The surface our binder covers is a stretch of β-strands bordered by loops, on a phage tail terminator protein from an uncultured Lamprocystis species. The binder, a 92-residue miniprotein, lays its second and fourth helices across it.

Here is the target: MTATPLREHWWGCAAALEDRIRTLLPAGWRVTQSKDLAGILDQAQQVDTVHLVPLGTAVVQSNARGAISTMTQRWGLVFAVAAAGDLTGARQRDRAGPVIPTVLTGLMGWSPQAGWGPLSLAAAPGADVATESFAYYPFAFEVTAVLTA

And here is our starting design: SKKKAEKLAKIYIKEAKKRGLDGLGYGSISDDDHKFFLEVFIELVDEDLGSDEIIEVMKGLFKALKVSSDDRDRFLNILAETLNRYEEAERR

Backbone model:
Amino acid sequence: MTATPLREHWWGCAAALEDRIRTLLPAGWRVTQSKDLAGILDQAQQVDTVHLVPLGTAVVQSNARGAISTMTQRWGLVFAVAAAGDLTGARQRDRAGPVIPTVLTGLMGWSPQAGWGPLSLAAAPGADVATESFAYYPFAFEVTAVLTA
Amino acid sequence: SKKKAEKLAKIYIKEAKKRGLDGLGYGSISDDDHKFFLEVFIELVDEDLGSDEIIEVMKGLFKALKVSSDDRDRFLNILAETLNRYEEAERR
């Protein structure tokens, strides 16, 4: 999947991000897009899954006439694994432990292209979450692009 | 003007060196390099320069920072398209 420029699609890097994550993931893992962080909890039956979540877009800089702006967009990556019967959390961590760094390092410095800059690891959108059935490990990336009127 | 563009190129090259930017990064230009190049581009749009002069300033900066030819071409194509759209909007 190739990226679409920001001007043509506000989330034009999403398909490229999803494809890159899919390439990085080991067998048995999936990547899917989710509307927001709360929506991931509604999909709690999905294990061994990375959720790709848009977390918003901000203006970094505009020219004096306001016709050209640099935009930074945040994307959440939430790793979901089964937690049922995991008294110490060791199985959760063993399942996610090798996958998280593989995906993060495979994205750090990588560019979706089409006017999107290289990804930079950013502050996580929230703390780790565990329910009786699932554990979630959240991370975030920033990506920058130019927008023209 | 050509003289203004050359002066600005020298200023931005000096600024890049002050920030420790070398045009290299993880597999391509770094996020810091990319953000700096966009910052320079935005500032140049506000100067009394034509699009060709802006592109020449950016080329000089890339060359001075030893940005790879592939990265130069990709970034310059985006900047040129951006300038074309900006000029079209100004005519309306």

Every structure and every shift in binding we discuss comes from computation, with no measurement to confirm it. Each mutant is built on the best design so far, which we call the working design, and compared with it.

## Mutant 1: E90L

E90L likely makes a much looser binder. Glu90, on binder helix 4, only grazes the target's Arg65. With leucine there, no reliable pose emerges, so we cannot trace the cause. We keep the starting design.

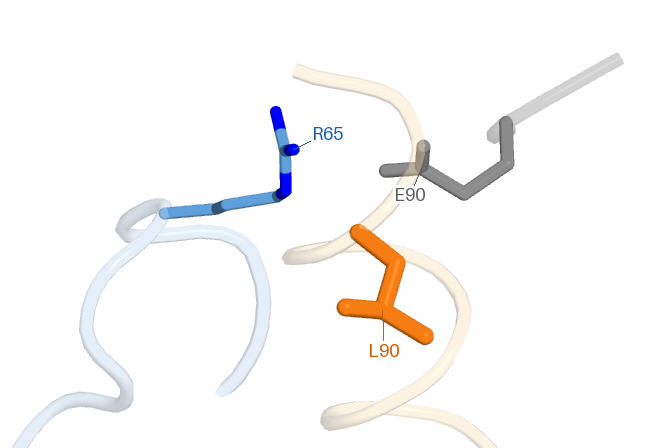
E90L beside target Arg65, with the old side chain gray, the new one orange and the target's residues blue. Each close-up shows one of several predicted models, with close polar atoms joined by dashes; a bond that most other predictions lack is treated as absent in the text.

## Mutant 2: V45F

V45F is predicted to weaken binding sharply. Val45, on binder helix 2, rests against the target's Asn63 and Ile68. The mutant cannot be placed with confidence, perhaps because a ring is too bulky for that spot. Valine stays.

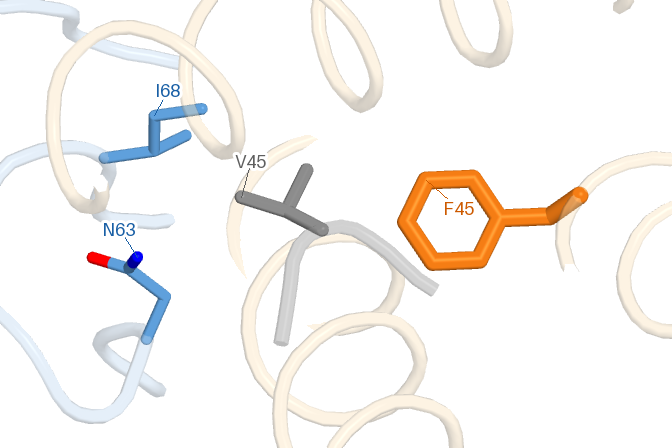
V45F with target Asn63 and Ile68.

## Mutant 3: R74Y

Under R74Y, predicted affinity goes up. Arg74, on binder helix 4, hardly reaches the target's Gln113. Tyrosine lies against Gln113 and Gly115 and hydrogen-bonds to the backbone of Gly115 and Trp116 in the same loop. Glycine leaves the backbone exposed, which plausibly suits a flat ring with a polar tip. Elsewhere, binder Glu90 gains a salt bridge to target Arg65. This becomes our working design.

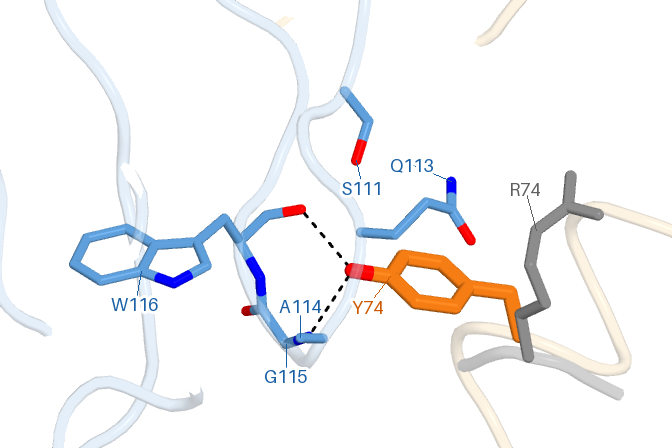
R74Y with target Ser111, Gln113, Ala114, Gly115 and Trp116.

## Mutant 4: A89Y

The A89Y change is expected to hurt binding. Neither alanine nor tyrosine makes steady contact with the target from this position on binder helix 4, yet the binder adopts a different pose. Local contacts don't explain the loss, and we keep alanine.

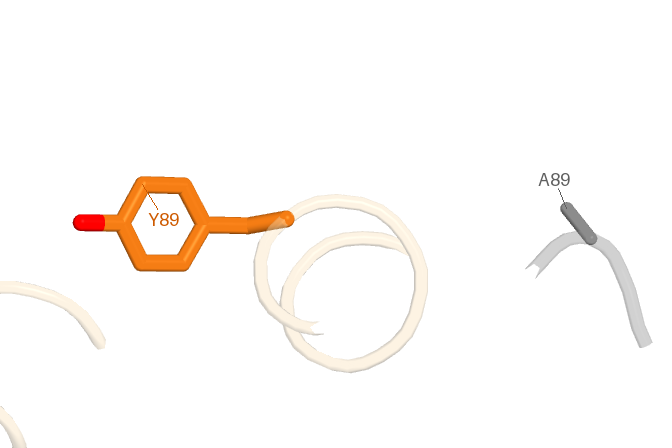
A89Y, with the two binders overlaid.

## Mutant 5: H34F

The computed effect of H34F is a more stable complex. On binder helix 2, both rings pack against the target's Gly117, Pro118 and Thr144. Phenylalanine is less polar and probably pays less to shed water against this patch. Nearby, binder Asp31 picks up a hydrogen bond to target Thr144. We carry Phe34 forward alongside Tyr74.

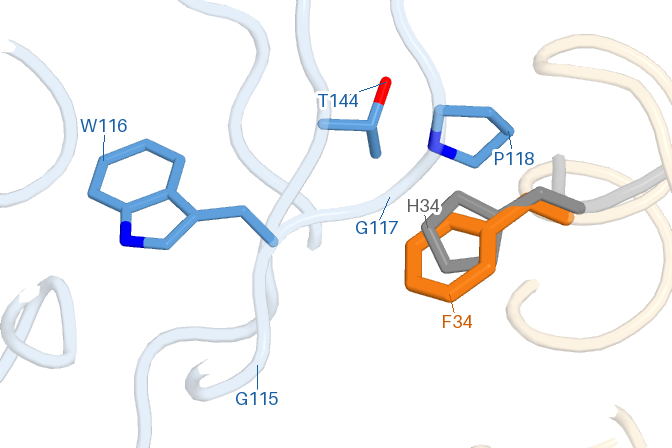
H34F with target Gly115, Trp116, Gly117, Pro118 and Thr144.

## Mutant 6: D31E

With D31E, modelled engagement of the target wanes dramatically. Asp31, on binder helix 2, hydrogen-bonds to the target's Ser120 and Thr144, despite the like charge of its Glu142 close by. Glutamate holds no steady contact, and the pose changes. The charge is the same, so the extra carbon presumably spoils the geometry. We keep aspartate.

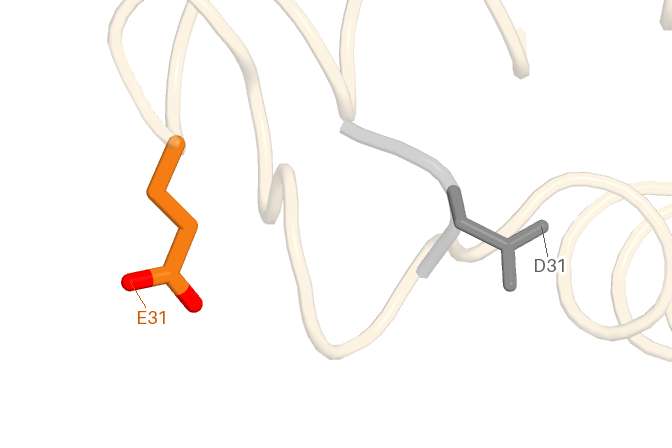
D31E, with the two binders overlaid.

## Mutant 7: L38D

L38D likely loosens binding a great deal. Leu38, on binder helix 2, lightly brushes the target's Thr70, Thr144 and Val146. Aspartate yields no dependable pose. Burying a charge against these uncharged side chains is probably costly, and leucine remains.

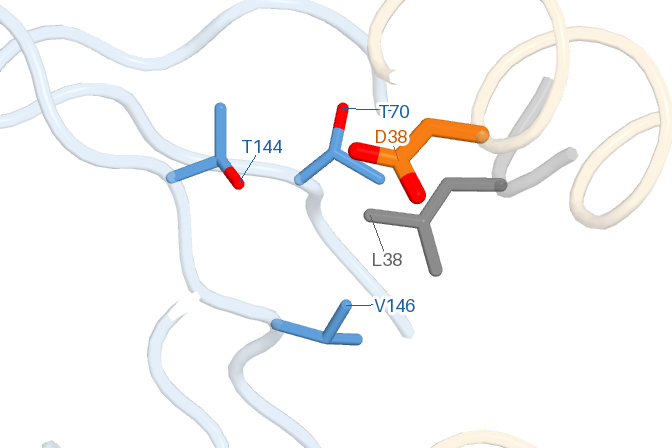
L38D with target Thr70, Thr144 and Val146.

## Mutant 8: L38V and I78V

Together, L38V and I78V are predicted to weaken binding severely. The binder's Val38 packs on target Thr70 and Val146, but Val78, on helix 4, only skims the target's Gly115, where isoleucine sat snugly. Binder Lys35 gains contact with target Thr144, while binder Phe41 and Tyr74 lose their packing on target Ile68 and Gly115, respectively. Shortening two side chains may unsettle the fit, but we cannot divide the blame. Neither is kept.

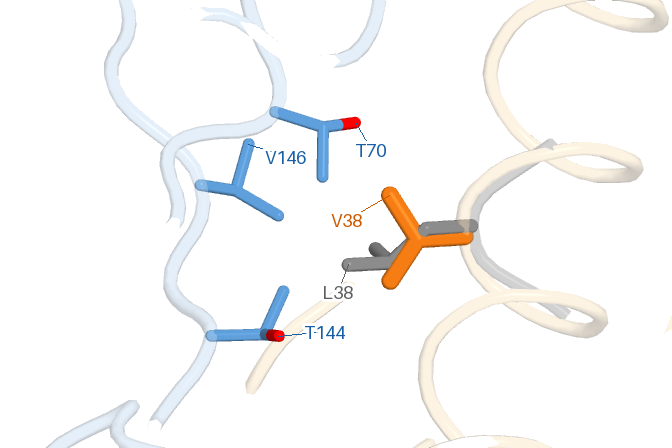
The L38V replacement with target Thr70, Thr144 and Val146.

## Mutant 9: T82Q and Y86T

Under T82Q and Y86T, expected affinity falls steeply. On binder helix 4, Thr82 packs on the target's Ile68 and Thr148, and Tyr86 on its Ala67 and Ile68. The mutant has no trustworthy pose. Disturbing two partners of Ile68 is a plausible cause, though either replacement could be responsible. We drop both.

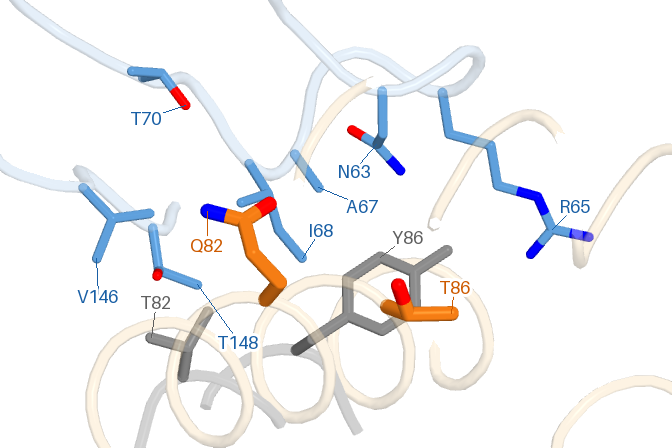
T82Q and Y86T with target Asn63, Arg65, Ala67, Ile68, Thr70, Val146 and Thr148.

## Mutant 10: F41W

The F41W change hurts predicted binding badly. Both side chains, on binder helix 2, pack against the target's Ile68, so the contacts offer no explanation. The larger ring may simply be hard to accommodate. Phenylalanine stays.

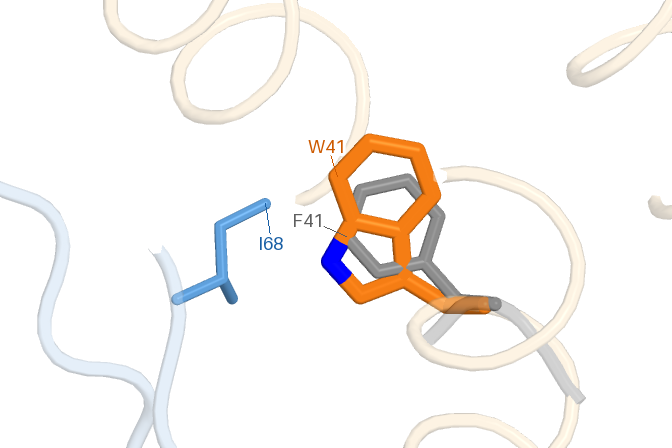
F41W with target Ile68.

## Mutant 11: L38H

L38H destabilizes the modelled complex. The binder's histidine packs on target Thr70 and Val146, which leucine only brushes, so closer contact is evidently not enough. Taken with the aspartate and valine mutants, this suggests a site that prefers leucine's shape as well as its nonpolar character. We retain leucine.

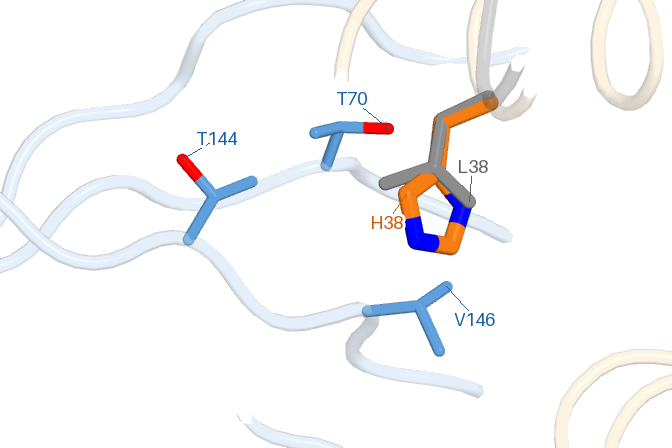
L38H with target Thr70, Thr144 and Val146.

## Mutant 12: T82V

For T82V, computed engagement of the target drops markedly. The binder's threonine sits against target Ile68 and Thr148, whereas valine makes no lasting contact and the pose shifts. The two are nearly the same size, so threonine's hydroxyl may matter, although we see no hydrogen bond from it to the target. The working design is unchanged.

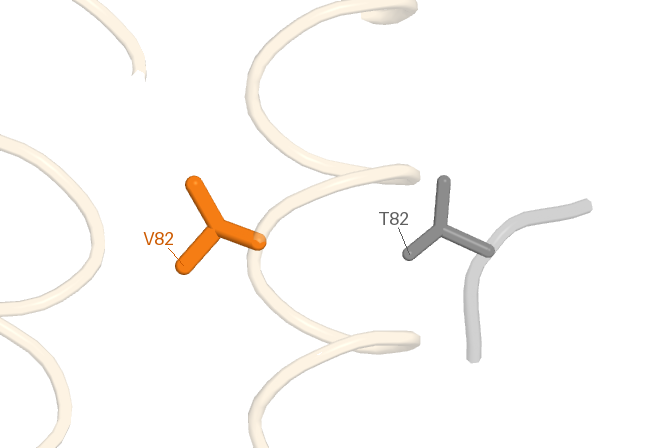
T82V, with the two binders overlaid.

## Mutant 13: E43L

E43L likely leaves the binder about as tight as before. From binder helix 2, glutamate and leucine alike scarcely reach the target's Gln61, so the position seems peripheral. We stay with glutamate.

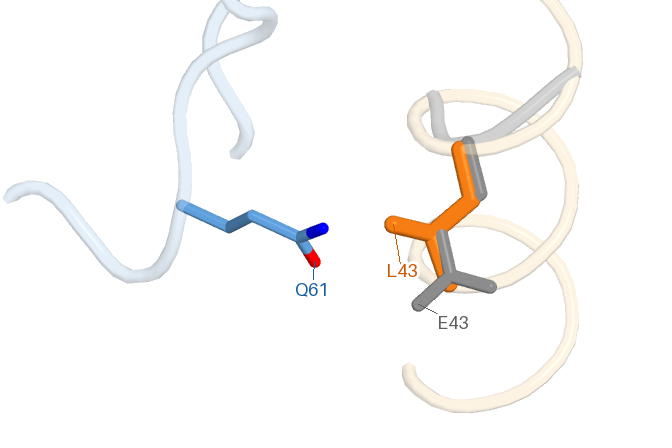
E43L with target Gln61.

## Mutant 14: A89Y

This time, A89Y is predicted to strengthen binding. The binder's Ala89 now just reaches the target's Ala149, and tyrosine packs on both Ala149 and Ala67, small residues that leave room for a ring. Our only change since this replacement last came up is H34F, which may seat the binder so that tyrosine can reach them. Tyr89 joins the working design.

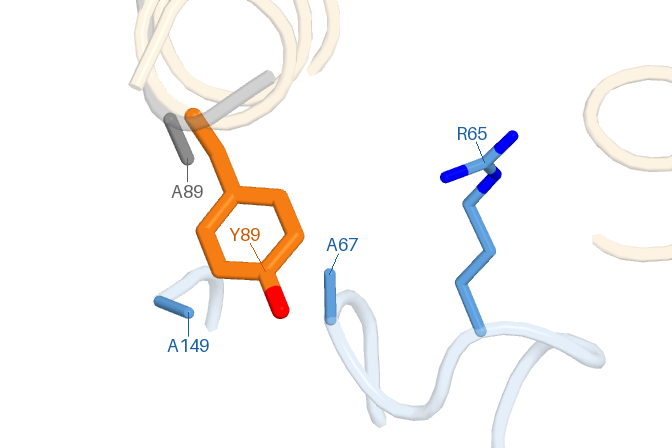
A89Y with target Arg65, Ala67 and Ala149.

## Mutant 15: I42L and E90L

Under I42L and E90L, predicted affinity rises. On binder helix 2, Ile42 packs on the target's Gln61 and Asn63, while leucine reaches Gln61, Ser62 and Ile68. Binder position 90 trades its salt bridge with target Arg65 for packing, presumably along the arginine's hydrocarbon stem.

Elsewhere, binder Asp31 now uses its backbone to hydrogen-bond with target Ser120, and gains contacts with the target's Glu142 and Thr144 backbone. Binder Thr82 loses its packing on target Thr148. E90L alone fared very poorly in the starting design, and I42L is untested alone, so we cannot credit either one. We keep both.

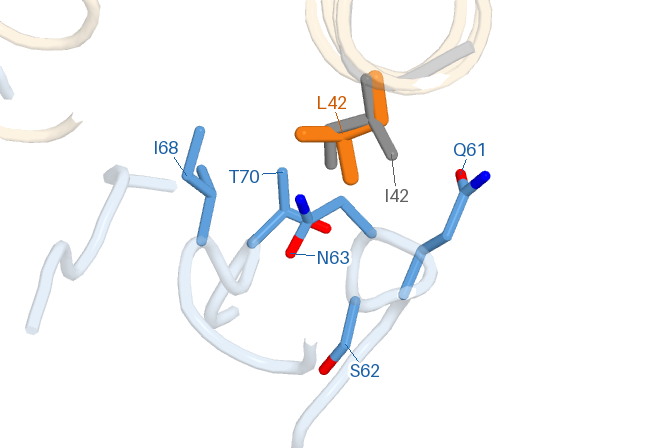
The I42L replacement with target Gln61, Ser62, Asn63, Ile68 and Thr70.

That gives us our best design, carrying H34F, I42L, R74Y, A89Y and E90L. It has a confidently modelled interface and is predicted to bind far better than our starting point.

Its sequence is: SKKKAEKLAKIYIKEAKKRGLDGLGYGSISDDDFKFFLEVFLELVDEDLGSDEIIEVMKGLFKALKVSSDDRDYFLNILAETLNRYEEYLRR

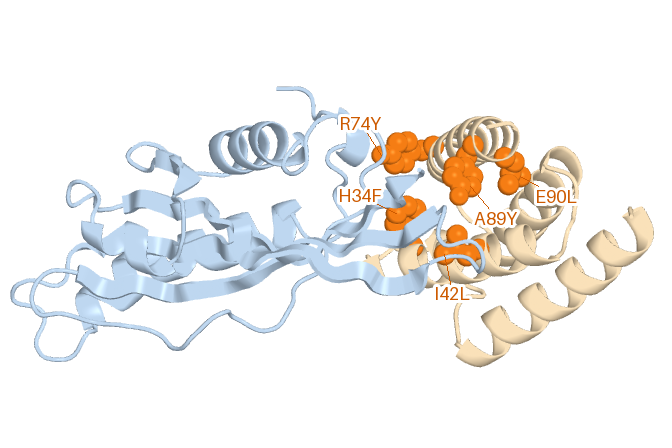
The final complex, with the target pale blue, the binder pale orange and the side chains that differ from the start as orange spheres.

So what does this target want? The predictions favor aromatic rings against its small loop residues: binder Phe34 on Gly117 and Pro118, Tyr74 along the backbone from Gln113 to Trp116, and, with Phe34 in place, Tyr89 on Ala67 and Ala149.

Over the strands, they favor a close fit. Binder Leu38 covers target Thr70 and Val146, while binder Leu42, Val45, Thr82 and Tyr86 gather around target Ile68. Among the polar contacts, the binder's short Asp31 suits target Ser120 and Thr144. Binder Lys35 pairs with target Glu142, and binder Asp46 hydrogen-bonds to target Asn63 and Ala64, though neither of those two binder residues is ever varied.

The predictions argue against extra bulk at binder positions 41 and 45, polar side chains at 38, a longer acid at 31 and valine at 82. They also warn us that at positions 89 and 90, a replacement's value depends on the rest of the design.